# Shaping a nanobody against acyl carrier protein

The most distinctive residue of this site is the serine of the DSL motif, where acyl carrier proteins bear their phosphopantetheine arm. Our target is an acyl carrier protein from Eubacteriales, and our binder is a nanobody. All structures and outcomes here are computed predictions, not measurements.

Target sequence: MILAKIKKIVDQQFIYEGELNERTKVIDDLGADSLDIPVMVNAIEDEFAIAISNEELFKIRTIGDLMNIIQDKIPEGMNYGKC

Starting design: EVQLVESGGGLVQPGGSLRLSCAASGFTLSDYSMSWVRQAPGKGLEWIGRIKRGGGTDYNPSLKSLVTISRDNSKNTLYLQMNSLRAEDTATYYCARSELLTPDWLGSGVPLVMYWGQGTTVTVSS

This is the structural model for those sequences.
């Protein structure tokens, strides 16, 4: 499950309240600063073996935005979380 | 000019301890949130923790029992104390100055400005 793998990364990087879901805002809800965004994105790139461009990085407001980028970049048939 | 210089890395045996230093120049360290990040060989960046302007700290939950971040404002220096080191702690360790982001940085077009040091390498090997 893409979200479950994202949650593992986020839990290692952010101290936050509430449930993590597609609507979770990276800045407002997770408190991300200028370092947190590139660090999180780099961890995502490593976990999913993808490259996220600077243009795409600036479009990430929510975890749902990140999930959409990942879904568009992972090869068909790759089974993160056996979906 | 903002500069961050990490030091204190080296070879250490498993179970050992090490204190890394980050000397800051060109700005007052206590005016900013400061972070430690590491990158193990072949792995992505891993956030270790931060010390906020007011002195409060946040830590990566998986590392919280092993690390302590502190600073000495009279020396403008940030520290990372690491204990009970293991082979998986082998990495290059970076200090970084971070900036608060506005809630709607999407579409701003302004690149994130990151100030990182060159890193100091810690090798944990028996």
């Amino acid at each position: 499950m893409i979200l479950a793998k994202i949650k593992k990364i986020v839990d290692q990087q952010f101290i936050y309240e509430g449930e993590l879901n597609e609507r979770t805002k990276v800045i407002d809800d997770l408190g991300a600063d200028s370092l947190d965004i590139p660090v999180m994105v780099n961890a995502i790139e490593d976990e999913f073996a993808i490259a996220i461009s600077n243009e795409e990085l600036f479009k990430i407001r929510t975890i749902g935005d990140l999930m959409n980028i990942i879904q568009d970049k992972i090869p068909e048939g790759m089974n993160y979380g056996k979906c | 000019e903002v500069q961050l210089v990490e030091s204190g890395g080296g070879l250490v045996q498993p179970g050992g301890s090490l204190r890394l230093s980050c000397a800051a120049s060109g700005f007052t360290l206590s005016d900013y949130s400061m972070s430690w990040v590491r990158q193990a060989p072949g792995k992505g960046l891993e956030w270790i923790g931060r010390i906020k302007r007011g002195g409060g700290t946040d830590y990566n939950p998986s590392l919280k029992s092993l690390v302590t971040i502190s600073r000495d404002n009279s020396k403008n220096t940030l520290y990372l104390q690491m204990n009970s080191l293991r082979a998986e702690d082998t990495a290059t360790y970076y200090c970084a100055r971070s900036e608060l982001l506005t809630p709607d940085w999407l579409g701003s077009g302004v690149p994130l400005v990151m100030y990182w040091g060159q890193g100091t390498t810690v090798t944990v090997s028996s």

Numbering runs sequentially along each chain, not by an antibody scheme. The binder's CDR3 loop covers that serine, target S34, and the hydrophobic surface nearby. CDR2 meets target D33 and D36, while the framework reaches target Q12, Q13, V39, N42 and D46. Each variant is built on the best design so far, called the working design, and compared with it.

## Variant 1: L112A

The model suggests that L112A lowers affinity for the target. In CDR3, L112 rests against target S34, I37 and P38. With alanine there, the binder has no reliable placement, probably because a methyl group cannot cover this largely nonpolar patch. Leucine stays.

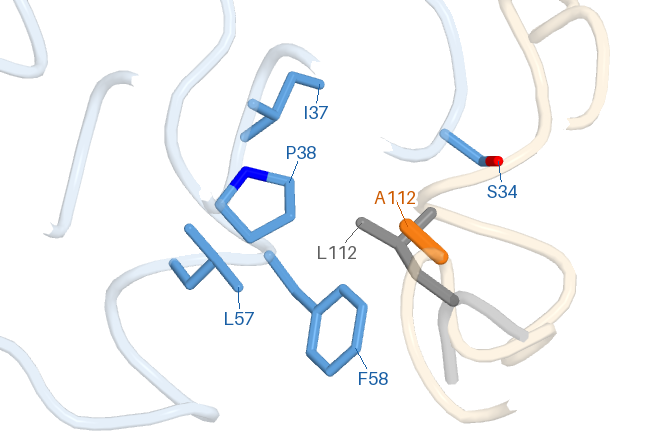
L112A beside target S34, I37 and P38, with the old side chain gray, the new one orange and target residues blue. Here and below, any dashes link polar atoms that lie close in one sampled model; the text goes by what most predictions agree on, which may be fewer bonds.

## Variant 2: S98R and D104I

In simulations of the complex, the S98R and D104I variant is predicted to bind less favorably than the working design. S98 in CDR3 hydrogen-bonds to target D33 and touches target L35, whereas binder D104 has no steady partner. The variant's pose is uncertain. Arginine may be too bulky to replace the serine, despite the acid nearby, but either edit could be responsible. Neither is kept.

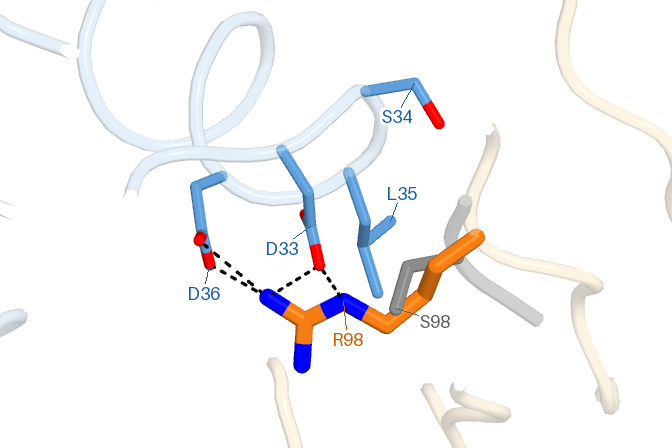
S98R beside target D33, S34, L35 and D36.

## Variant 3: M114V

Given M114V, predicted binding stays about level. Methionine at this CDR3 position leans on target P38, while the shorter, branched valine meets target S34 and L35 instead. The trade appears roughly even, and the working design keeps methionine.

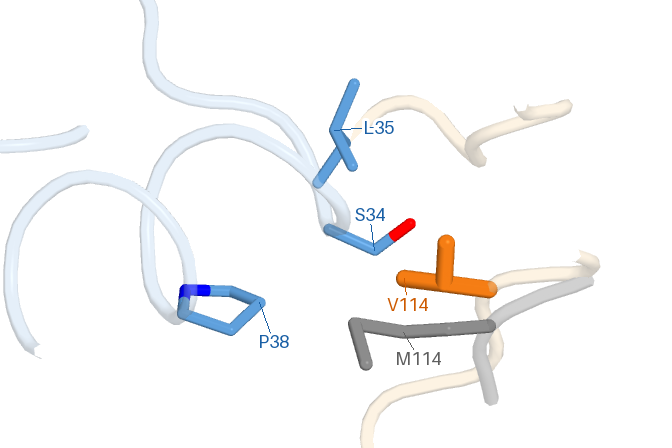
M114V with target S34, L35 and P38.

## Variant 4: L106D and M114D

The pair L106D and M114D is flagged for a possible loss of predicted affinity. Binder L106 lies against target R61, and binder M114 against target P38. With two aspartates, no dependable complex emerges. An acid might suit the arginine, but these edits remove hydrophobic surface and add charges that are costly to bury. Their effects cannot be separated, and both are dropped.

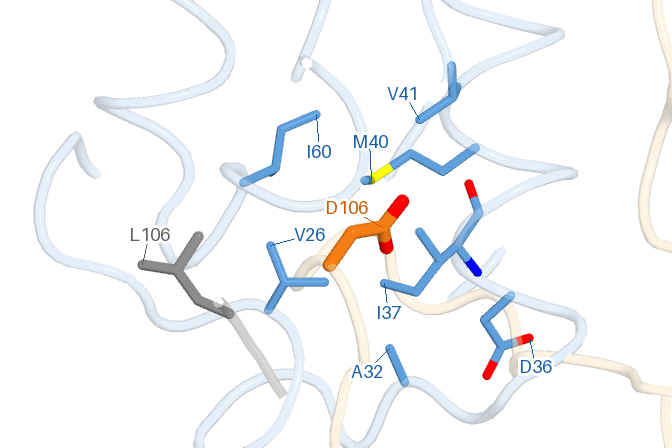
L106D laid onto the earlier design's pose, with target residues including V26, I37 and I60.

## Variant 5: E99S

The model suggests that E99S leaves affinity lower than before. E99 in CDR3 hydrogen-bonds to target S34 through its backbone. Serine could do the same, yet the variant cannot be placed with confidence, so the contacts do not explain the loss. Glutamate stays.

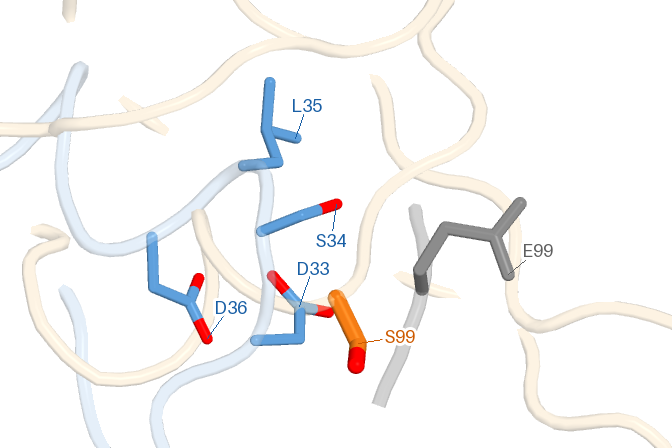
E99S laid onto the earlier design's pose, near target D33 through D36.

## Variant 6: P103E and L106Y

With P103E and L106Y, the binder is predicted to engage the target far more favorably than the working design does. In CDR3, P103 only grazes target I27 and D28. Glutamate forms a salt bridge with target R61, lies against target D28 and hydrogen-bonds to its backbone, although this brings two negative charges close.

Binder L106 touches only target R61. Tyrosine spreads across target I27, F58, I60 and R61 and hydrogen-bonds to the I60 backbone. A ring tipped with a hydroxyl seems well suited to a hydrophobic patch with a polar edge. Neither edit can take sole credit, and both enter the working design.

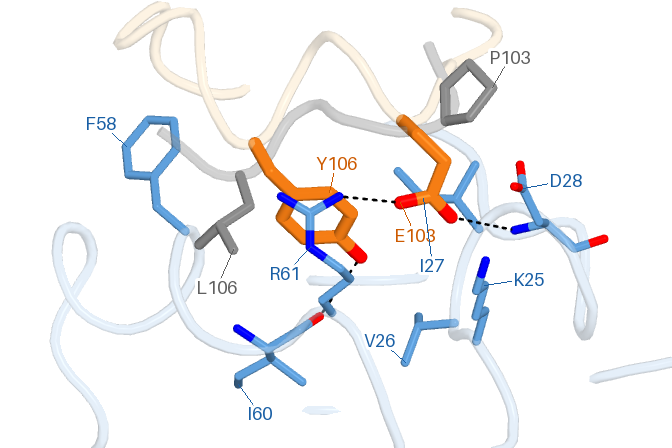
P103E and L106Y among target I27, D28, F58, I60 and R61.

## Variant 7: L101H

Predicted binding drops sharply with L101H. L101 in CDR3 nestles against target I27, D33 and S34, and the histidine variant finds no convincing pose. A flat, polar ring probably fits this spot less well than a branched hydrocarbon. Leucine is retained.

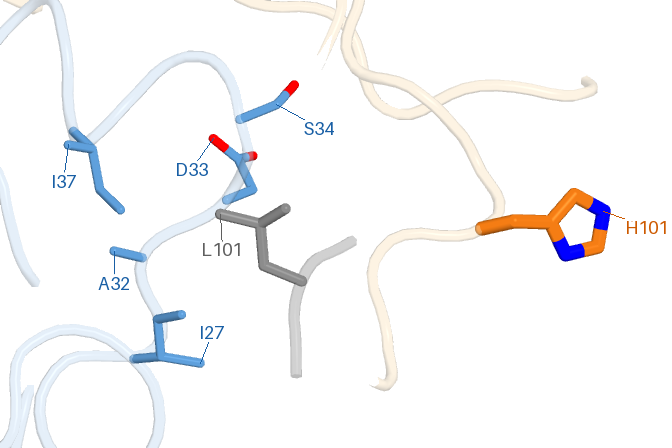
L101H near target I27, D33 and S34.

## Variant 8: T102Y

The prediction flags T102Y for a possible large affinity loss. T102 in CDR3 only brushes target I27, and with tyrosine the complex becomes uncertain. So light a contact hardly explains the result, though the ring might crowd the target or reshape the loop. Threonine stays.

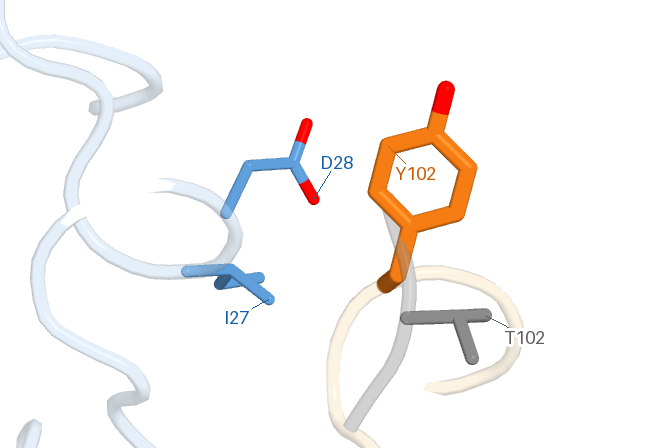
T102Y beside target I27 and D28.

## Variant 9: R50H

The model suggests that R50H leaves affinity much lower than before. R50 in CDR2 forms salt bridges with target D33 and D36. Histidine is shorter and mostly uncharged at neutral pH, so it probably cannot serve this acidic pair. The variant has no trustworthy pose, and arginine stays.

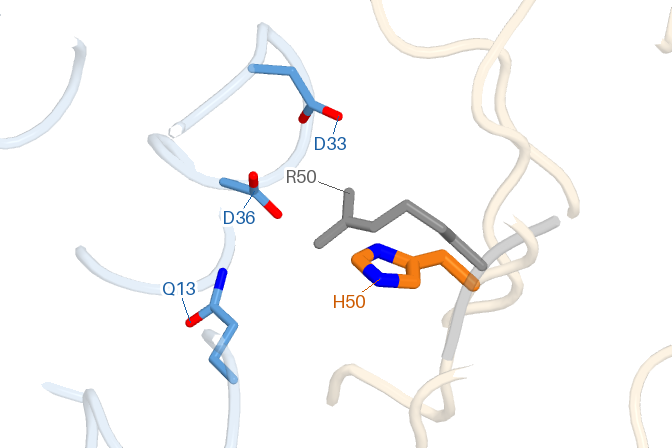
R50H with target Q13, D33 and D36.

## Variant 10: M114V

On the background containing E103 and Y106, the M114V variant is predicted to bind more favorably than the working design. Methionine here touches target L35 and P38, and valine shifts to target S34 and L35. Binder V37 gains contact with target L35, and the backbone of binder V113 gains a hydrogen bond to target S34. Binder S98 loses its packing against target D33 but keeps the hydrogen bond.

The smaller side chain may let its neighbors settle around the target's serine. Valine is carried forward. The same edit is neutral in variant 3, so its value appears to depend on the rest of the loop.

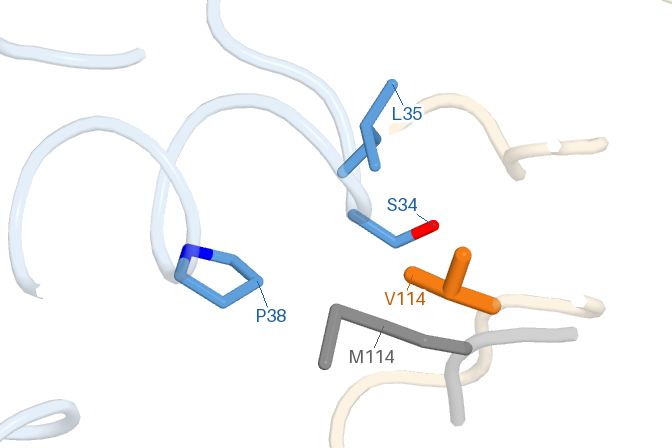
M114V beside target S34, L35 and P38.

## Variant 11: R50N and E103I

Given R50N and E103I, computed binding falls steeply. Binder R50 pairs with target D33 and D36, and binder E103 with target R61. Neither replacement can form a salt bridge, and no clear pose results. Variant 9 suggests that losing the arginine could be enough, leaving the cost of E103I unknown. Both edits are discarded.

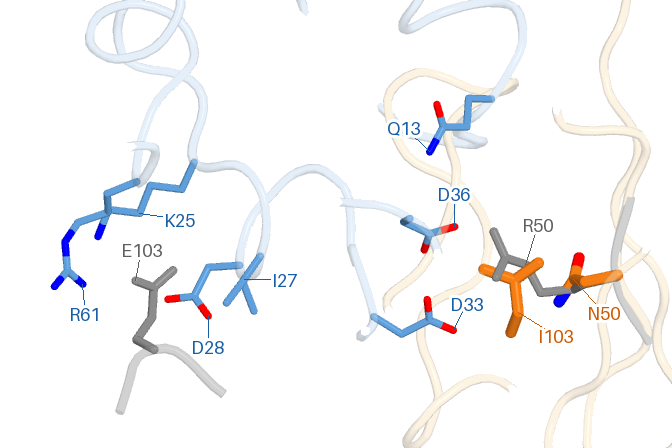
R50N and E103I laid onto the earlier design's pose, with target D28, D33, D36 and R61.

## Variant 12: S35L

S35L draws a flag for a possible large drop in predicted affinity. The binder's S35, in CDR1, makes only glancing contact with the target's L35. A second leucine might seem a natural partner, but the variant does not dock reliably, perhaps because there is too little room. Serine stays.

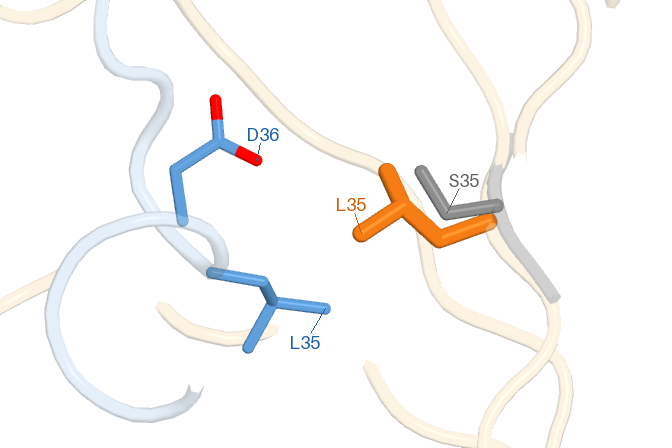
Binder edit S35L near target L35 and D36.

## Variant 13: L101W

According to the model, L101W leaves affinity far lower than before. Leucine's fit against target I27, D33 and S34 gives way to an ill-defined complex. Tryptophan is largely hydrophobic, so taken with L101H, this suggests that shape matters here and aromatic rings fit poorly. Leucine stays.

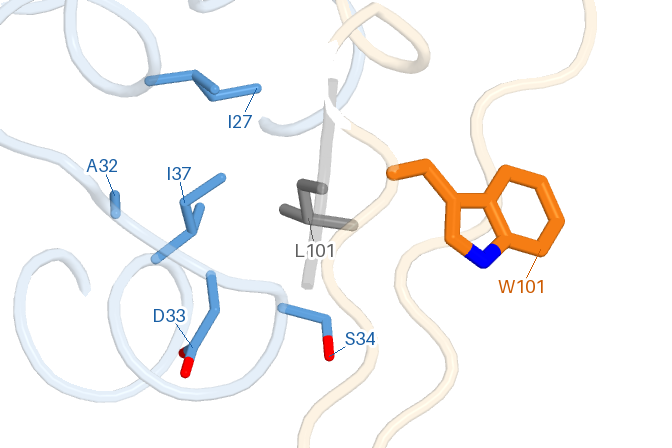
L101W among target I27, A32, D33, S34 and I37.

## Variant 14: A96S and G109Y

In simulations, the A96S and G109Y variant is predicted to bind far less favorably than the working design. Within CDR3, A96 sits against target L35 and G109 skims target F58. The variant's contacts are unresolved. Serine adds polarity to a nonpolar contact, while tyrosine adds bulk and restricts the backbone. Either could be costly, and neither is kept.

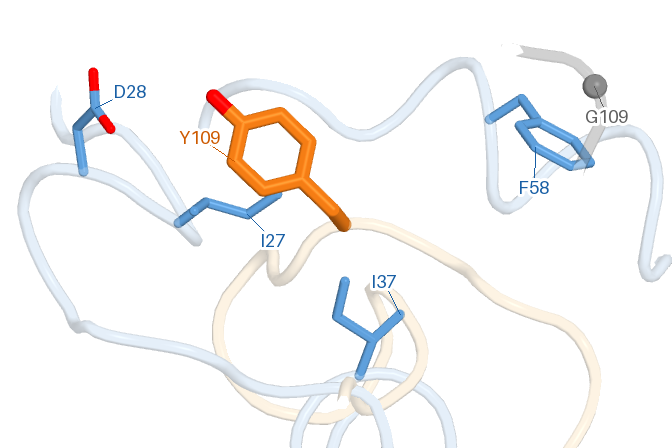
G109Y laid onto the earlier design's pose, with target I27, D28, I37 and F58.

## Variant 15: R50Y and Y106N

With R50Y and Y106N, binding is expected to weaken greatly. Tyrosine at binder position 50 lacks the charge that pairs with target D33 and D36. Asparagine at 106 lacks the ring that covers target I27, F58, I60 and R61. No firm pose emerges, and although both losses plausibly matter, their shares are unknown. The working design is unchanged.

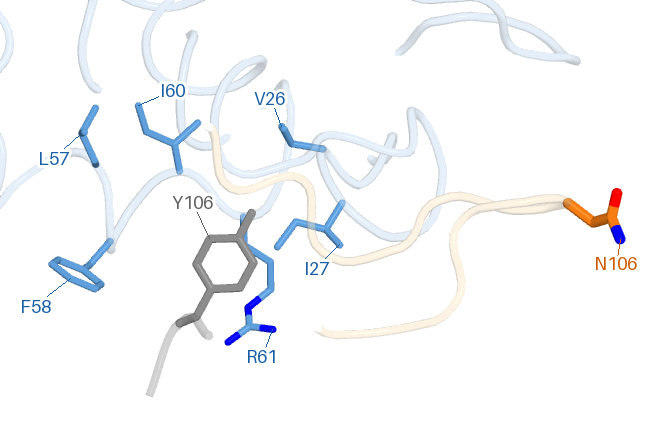
Y106N laid onto the earlier design's pose, near target I27, F58, I60 and R61.

## Variant 16: G107E

G107E is flagged for a possible gain in predicted affinity. G107 in CDR3 has no lasting target contact, whereas glutamate forms a salt bridge with target R61, joining binder E103. Binder W105 loses its contact with target I37, but the new charge pair appears to outweigh that. The edit is kept.

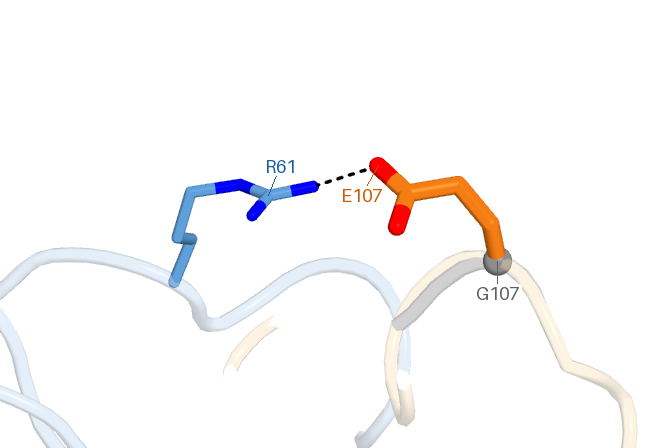
G107E beside target R61.

## What this target wants from a binder

The best design is variant 16, which carries P103E, L106Y, G107E and M114V. It is predicted to bind far better than the start, with a confidently modelled interface.

Final design: EVQLVESGGGLVQPGGSLRLSCAASGFTLSDYSMSWVRQAPGKGLEWIGRIKRGGGTDYNPSLKSLVTISRDNSKNTLYLQMNSLRAEDTATYYCARSELLTEDWYESGVPLVVYWGQGTTVTVSS

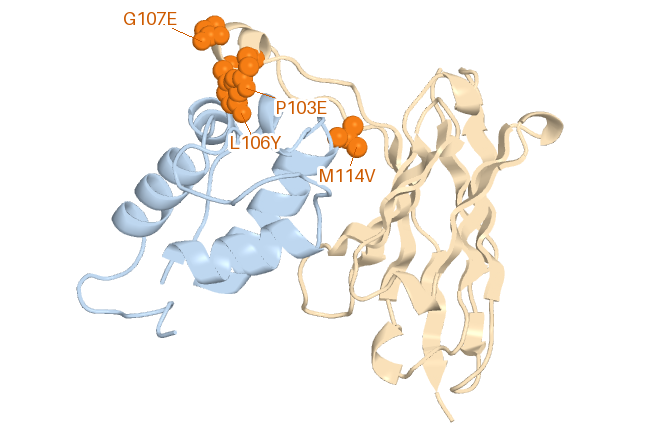
The whole final complex, with the target pale blue, the binder pale orange and side chains that differ from the start as orange spheres.

The predictions favor complementary charges at two places: arginine at binder position 50 for target D33 and D36, and glutamates at 103 and 107 for target R61. They also favor tyrosine at 106 over target I27, F58 and I60, though its gain is seen only together with E103.

Around target S34 and L35, they favor aliphatic side chains of moderate size: leucine at binder positions 101 and 112, and valine at 114 once E103 and Y106 are present. The hydrogen bonds from binder S98 and E99, the packing of W105 on target L57 and F58, and the original framework contacts all persist in the final design.

The predictions disfavor removing the charge at binder position 50, placing aromatic rings at 101, and trimming L112 or E99. They also warn against bulk at binder positions 35 and 102, where a light contact need not mean there is space to fill.